# Side-chain changes in a minibinder against a HIT domain protein

The site considered here poses a problem of mixed chemistry: a binder must cover exposed hydrocarbon while accommodating the charges, amides and backbone groups around it. The target is a HIT domain-containing protein from Candidatus Woesebacteria, possibly one domain of it, and the binder has 85 residues. All structures, and all gains, losses and ties in binding, are computed rather than measured.

Target: MQDKNCIFCQITTKNIPAEIIKETDTLLIFKDKNPSATTHWLIVPKEHINDLTNLSNDLLVQIKDEALLLAKEHSFNGFRLSNNFGEAAMIPHLHFHFLAGIDKTRQI

Starting binder: GGLSAKEFAGMFAGPDSDLTEEEVLEKLREFLRKEMGPRFPSEEEFEEVLSEFDDKSIYIHADYYRNNFPEEFQEFLEEMRRRLQ

Predicted complex (target, then binder):
Amino acid sequence: MQDKNCIFCQITTKNIPAEIIKETDTLLIFKDKNPSATTHWLIVPKEHINDLTNLSNDLLVQIKDEALLLAKEHSFNGFRLSNNFGEAAMIPHLHFHFLAGIDKTRQI
Amino acid sequence: GGLSAKEFAGMFAGPDSDLTEEEVLEKLREFLRKEMGPRFPSEEEFEEVLSEFDDKSIYIHADYYRNNFPEEFQEFLEEMRRRLQ
């Protein structure tokens, strides 16, 4: 598990409520609020993994496959999947942002 | 996004607040006891977890609730403001 100090560890163990979209054996997908996208979900490993340097190839494939399944299941025609590494990340527990409903006129 | 002690102090007591960081943290600990505590099997188990939070973790957890459960956070702000009045 886990780091008691880590908010994502607390969310994945259900000690903090979240609006859960989907849960697999290894991942929790839940809503995050972001004014820049209609849909903003986080894809988060249940295991505490600090960042990309600790991410296995197998889990990366699972995250990619899950993003594609989410798009299919929710009829999204496109999405952005992104990760913030190092100081770009506010929380040192690996998470991917899944953004859908992005305005075509929006920068990046 | 993430908030600082000064930003939370402004929410509690206004932009010219003289609340110290420790006073802000204690108010935020009270909030987390109210919102997180009931989800644990006992108050003692929750307090053990809370005692391990450093200051940054307290701000991160409080900000998560502010963004995702704004009505609960707003109710807490109103209570804190009444106590300071």

The target presents Ile7, Ile11, Ile16 and Pro17 alongside the polar Lys4, Asn5, Lys14 and Asn15. The binder meets them with helices 2, 3 and 4 and neighbouring loops. Each round mutates the incumbent, the best design so far. Mutated residues are always the binder's, and the partners they touch are the target's.

## Round 1

Ser57 to Ala and His61 to Phe both alter helix 4. Ser57 hydrogen-bonds to the target's Asn5, including its backbone, and His61 lies against Ile7 and Ile16.

The variant is predicted to bind much more tightly and becomes the incumbent. Ala57 rests on Asn5, while Phe61 keeps both isoleucines and adds Asn5, Cys6 and Gln10. The larger, nonpolar ring probably fills this surface better, although the two mutations cannot be credited separately.

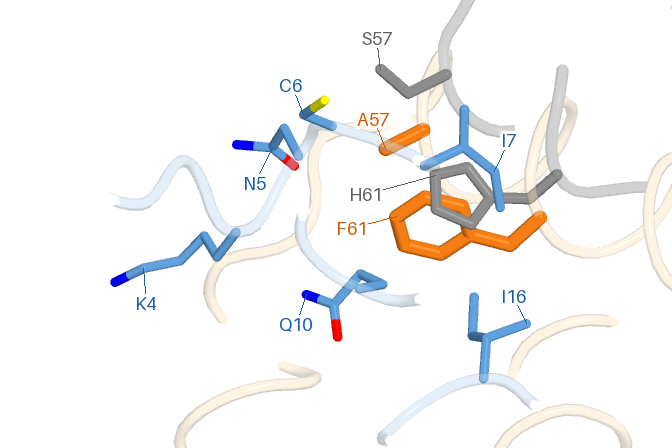
Ser57 to Ala and His61 to Phe near Asn5, Cys6, Ile7, Gln10 and Ile16, with old side chains gray, new ones orange and target residues blue. Only one of the repeated predictions is pictured each time, with dashes for its possible hydrogen bonds; the text counts only contacts that most of the models share.

## Round 2

Phe40 to Ala truncates a loop residue touching Asn15, and Glu52 to Ala removes a helix 3 salt bridge to Lys4.

Predicted binding is far weaker. No reliable bound arrangement emerges, so lost contacts and lost support for the binder's fold both remain possible causes.

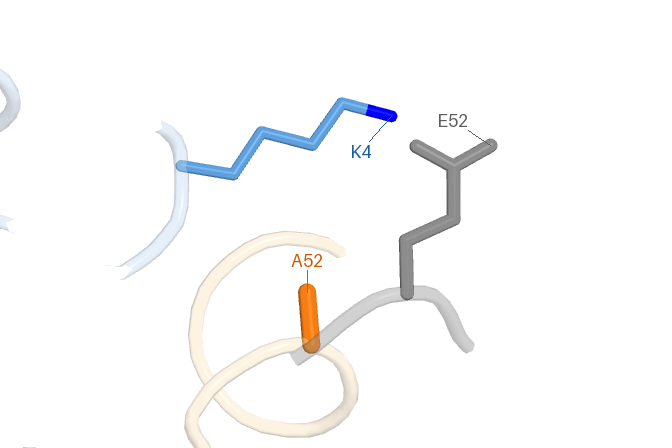
Glu52 to Ala beside target Lys4.

## Round 3

Asp63 to Gln changes a helix 4 residue with no persistent partner. Phe69 to Ile replaces a loop ring lying on Pro17.

This design is predicted to bind much more weakly. The binder shifts: Gln63 reaches Met90, Ile69 has no lasting contact, and binder Arg39 loses its hydrogen bond to the Lys14 backbone and nears the like-charged Lys33. Aromatic faces stack well on proline, so losing the ring may unseat this edge.

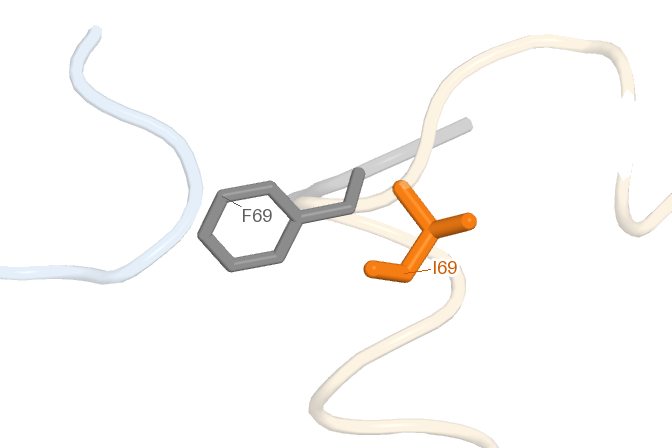
Phe69 to Ile, with the old binder laid onto the new pose.

## Round 4

Val49 to Phe enlarges a helix 3 residue that has no steady hold on the target. Phe53 to Leu shrinks a loop residue grazing Lys4, Asn5 and Gln10.

The pair is predicted to bind more tightly and is carried forward. Phe49 settles against Lys4 and Gln10, Leu53 remains marginal, and binder Asp54 gains another hydrogen bond to Asn5. The ring seems better placed at 49, where it can cover the methylene groups of these long polar side chains.

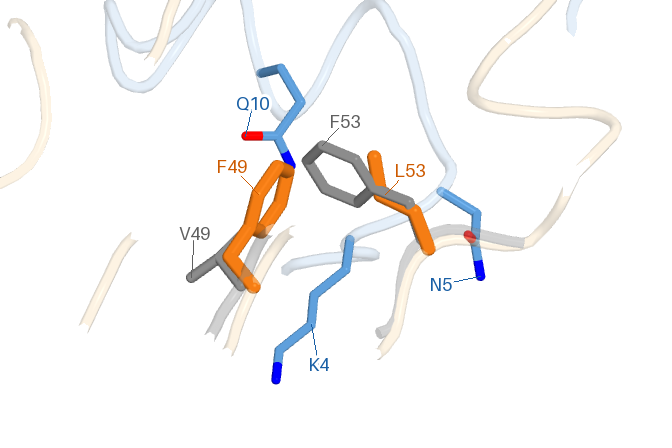
Val49 to Phe and Phe53 to Leu near target Lys4, Asn5 and Gln10.

## Round 5

Glu52 to Met removes the charge paired with Lys4, and Asn67 to Leu changes a helix 4 residue that brushes Lys33.

Predicted binding is essentially unchanged, and the incumbent stays. Met52 lies along Lys4, and Leu67 only skims Lys33 and Asn34. Nonpolar contact may compensate for an exposed salt bridge.

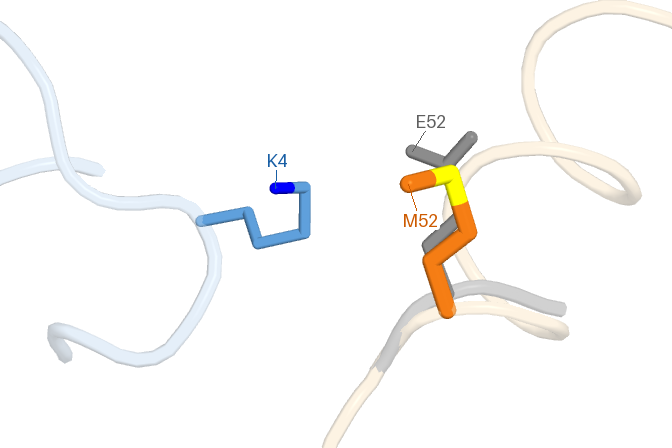
Glu52 to Met beside target Lys4.

## Round 6

Arg39 to Lys alters a helix 2 residue that hydrogen-bonds to the Lys14 backbone and touches Asn15 and Pro17. Phe61 to Leu replaces the ring spanning Asn5, Cys6, Ile7, Gln10 and Ile16.

The result is predicted to bind far more weakly. Lys39 scarcely reaches Asn15, and Leu61 retains only the isoleucines. Charge and hydrophobicity are preserved, which suggests that shape matters at one or both positions.

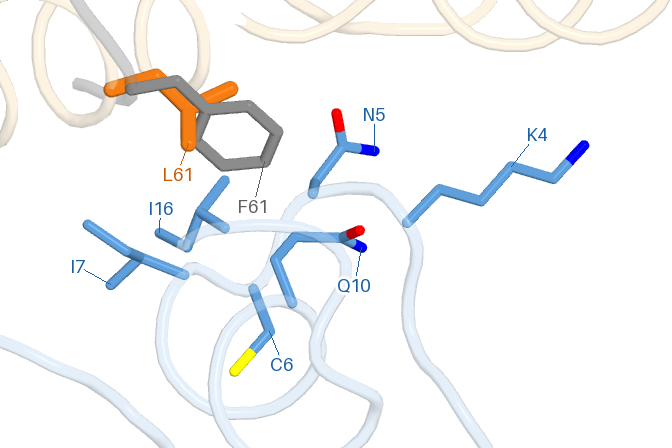
Phe61 to Leu near target Asn5, Cys6, Ile7, Gln10 and Ile16.

## Round 7

Asp54 to His changes a loop residue hydrogen-bonded to Asn5 through both backbone and side chain. Tyr64 to Met replaces a helix 4 ring that covers Ile7, Ile11 and Ile16 and hydrogen-bonds to the Pro17 backbone.

Much weaker binding is predicted. His54 loses the side-chain bond, and Met64 gives up Ile11 and Pro17. A flexible thioether probably covers the isoleucines less completely than a ring.

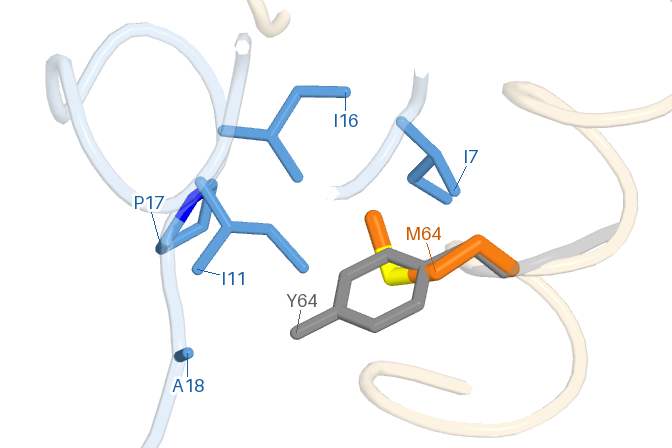
Tyr64 to Met near target Ile7, Ile11, Ile16 and Pro17.

## Round 8

Asp54 to Asn neutralizes the partner of Asn5. Phe61 to His restores the starting residue in place of the ring reaching from Asn5 to Ile16.

The variant is predicted to bind much more weakly. Asn54 keeps its hydrogen bonds, but His61 retreats to Ile7 and Ile16, as leucine did. That reduced coverage is the likelier cause, though the lost charge may contribute.

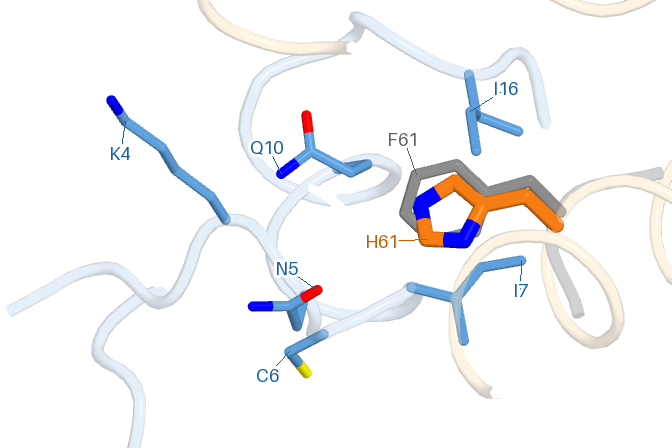
Phe61 to His near target Asn5, Cys6, Ile7, Gln10 and Ile16.

## Round 9

Tyr64 to Phe removes the hydroxyl bonded to the Pro17 backbone, while Phe69 to Tyr adds one to the ring resting on Pro17.

The prediction shows no appreciable difference, so the incumbent is retained. Phe64 still covers the isoleucines, and Tyr69 hydrogen-bonds to the backbone of Pro17 and Ala18. Apparently either ring can supply the hydroxyl.

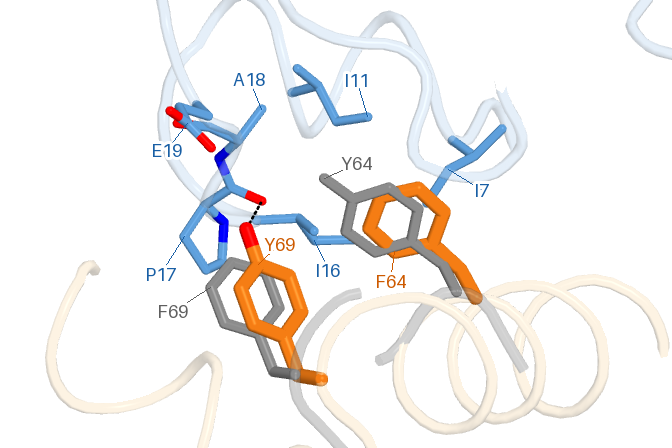
Tyr64 to Phe and Phe69 to Tyr near target Ile7, Ile11, Ile16, Pro17 and Ala18.

## Round 10

Arg39 to Leu and Glu52 to Leu replace the charged partners of the Lys14 backbone and Lys4, respectively.

Together they are predicted to bind far more weakly. Leu39 touches only Pro17, and Leu52 hardly meets Lys4 or Asn5. Leucine offers no side-chain hydrogen bond and probably lacks the reach of either original.

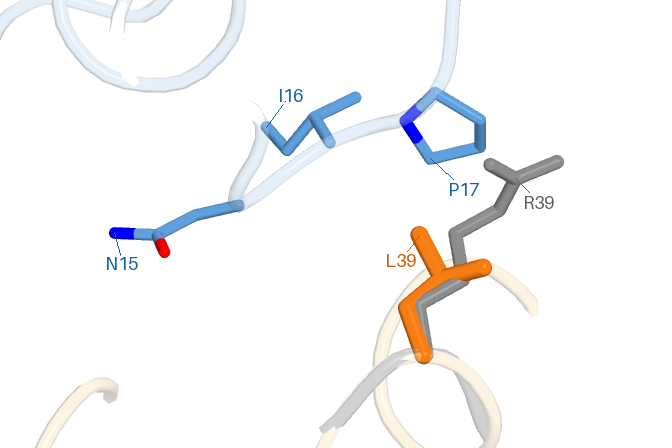
Arg39 to Leu near target Asn15, Ile16 and Pro17, with the old binder laid onto the new pose.

## Round 11

Phe49 to Met replaces the ring on Lys4 and Gln10, and Asp54 to Glu lengthens the partner of Asn5.

Predicted binding falls steeply. The binder moves, Met49 makes only glancing contact, Glu54 loses the side-chain bond to Asn5, and binder Arg39 releases Lys14. A poorer fit here may propagate across the interface.

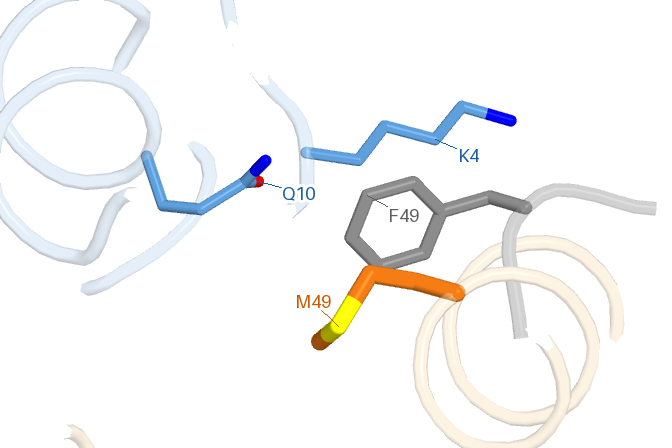
Phe49 to Met beside target Lys4 and Gln10.

## Round 12

Asn67 to Met changes the residue skimming Lys33, and Phe69 to Val removes the ring from Pro17.

The design is predicted to bind much more weakly, and its position on the target is uncertain. Leucine was tolerated at 67, whereas isoleucine at 69 also accompanied a large loss, so suspicion falls on the missing ring.

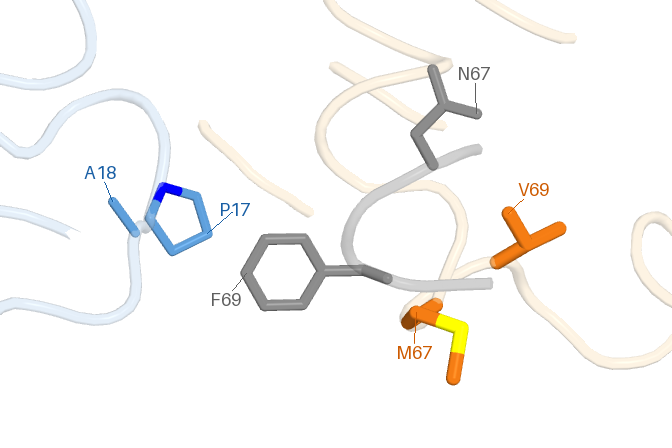
Asn67 to Met and Phe69 to Val near target Pro17 and Ala18, with the variant laid onto the earlier design's pose.

## Round 13

Ile60 to Leu and Tyr65 to Arg alter helix 4 residues that touch Ile7 and the Ile16–Pro17 pair, respectively.

A large drop in binding is predicted. Leu60 disengages, Arg65 keeps the same partners, and binder Tyr64 loses its bond to Pro17. Altered branching at 60, or a charge against hydrocarbon at 65, could be responsible.

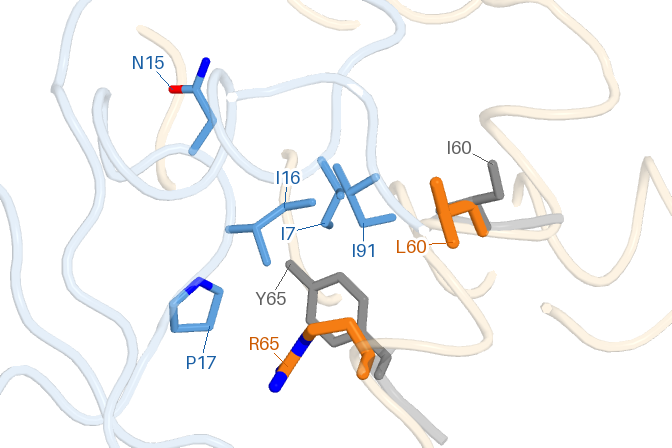
Ile60 to Leu and Tyr65 to Arg near target Ile7, Ile16 and Pro17.

## Round 14

Phe40 to Leu changes the ring on Asn15, and Leu53 to Gln makes a marginal neighbour of Lys4 and Asn5 polar.

This variant is predicted to bind far more weakly. Leu40 still touches Asn15 and Gln53 hydrogen-bonds to the Lys4 backbone, but binder Asp54 loses its side-chain bond to Asn5. The new bond may come at the cost of loop geometry.

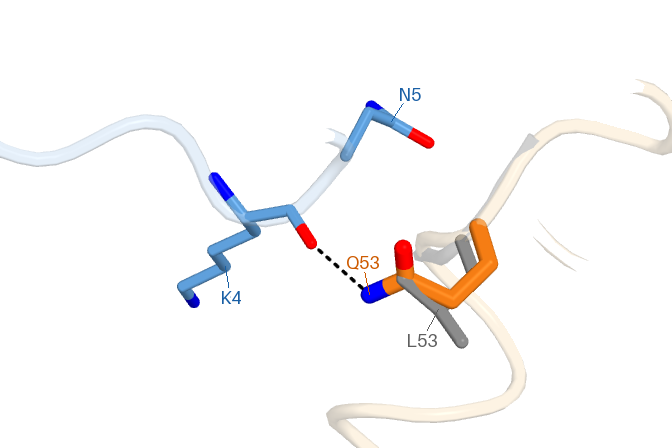
Leu53 to Gln beside target Lys4 and Asn5.

## Round 15

Arg39 to Asn shortens the residue spanning Lys14, Asn15 and Pro17. Leu53 to Phe restores the starting ring near Lys4 and Asn5.

Binding is predicted to be much weaker. Asn39 bonds only to the Asn15 backbone, Phe53 stays peripheral, and binder Asp54 again loosens its hold on Asn5. Leucine at 53 may help to position its neighbour.

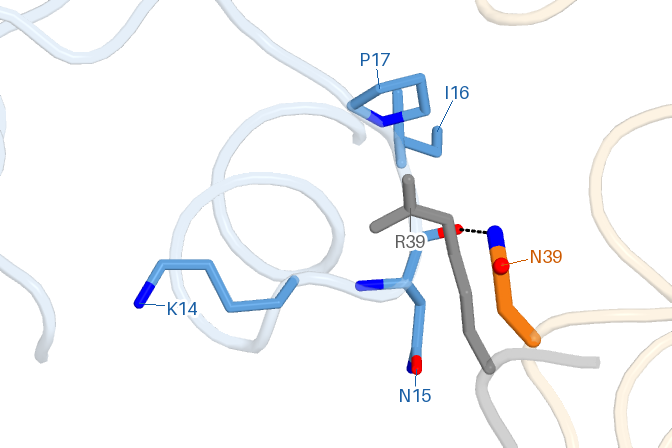
Arg39 to Asn near target Lys14, Asn15, Ile16 and Pro17.

## Round 16

Phe40 to Gln and Glu52 to Gln put amides in place of the ring on Asn15 and the carboxylate paired with Lys4.

The pair is predicted to bind far more weakly. Both glutamines make only faint contact, and binder Arg39 loses Lys14 and Pro17. Phe40 may normally brace that part of the binder.

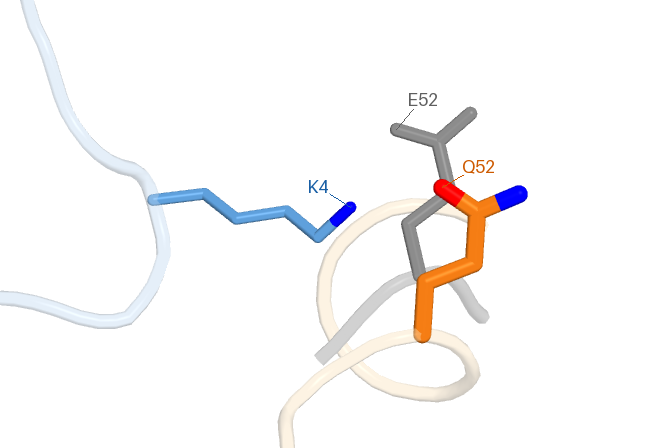
Glu52 to Gln beside target Lys4.

## Round 17

Gly14 to Lys, in a binder loop, and Met80 to Ala, in helix 5, change residues with no sustained target contact.

The variant is predicted to bind about as well as the incumbent, which stays. Neither new side chain engages the target, probably explaining the tie.

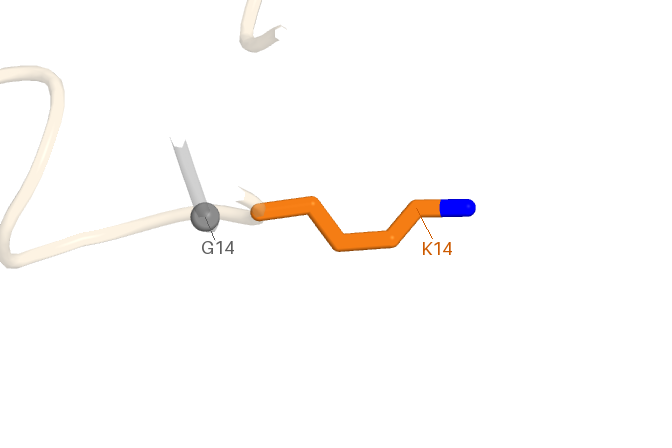
Binder Gly14 to Lys.

## What the target asks of a binder

The best design is that of round 4, carrying Val49 to Phe, Phe53 to Leu, Ser57 to Ala and His61 to Phe. It is predicted to bind much more tightly than the starting binder, with a confidently modelled interface.

Final binder: GGLSAKEFAGMFAGPDSDLTEEEVLEKLREFLRKEMGPRFPSEEEFEEFLSELDDKAIYIFADYYRNNFPEEFQEFLEEMRRRLQ

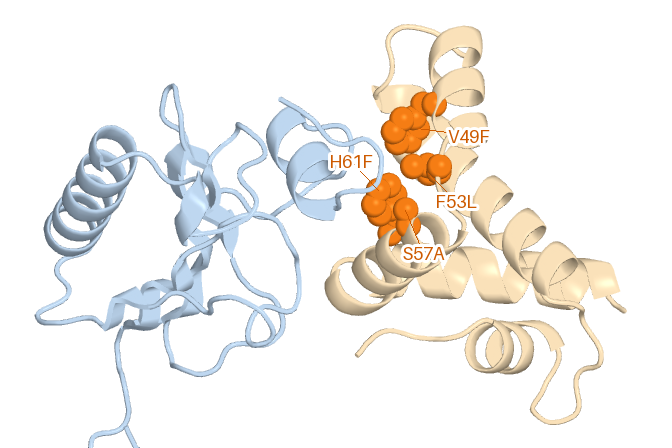
The final complex, with the target pale blue, the binder pale orange and side chains that differ from the start as orange spheres.

Because mutations came in pairs, preferences at single positions are inferences. The predictions favor an aromatic core on the binder: Phe61 across target Asn5, Cys6, Ile7, Gln10 and Ile16, a ring at 64 over the isoleucines, and Tyr65 and a ring at 69 on Pro17. Ile60 supports this core at Ile7, and a hydroxyl on either 64 or 69 can meet the Pro17 backbone.

On one flank, they favor binder Phe49 on Lys4 and Gln10, Asp54 and a small Ala57 at Asn5, Leu53 alongside, and a long Glu or Met at 52 against Lys4. On the other, they favor the reach of Arg39 to the Lys14 backbone, with Met36 and Phe40 at Asn15.

The changes to avoid, by these predictions, are replacing the interface rings with aliphatic or polar side chains, shortening Arg39, and disturbing the loop at 53 and 54, even when the replacement looks conservative or brings a new hydrogen bond.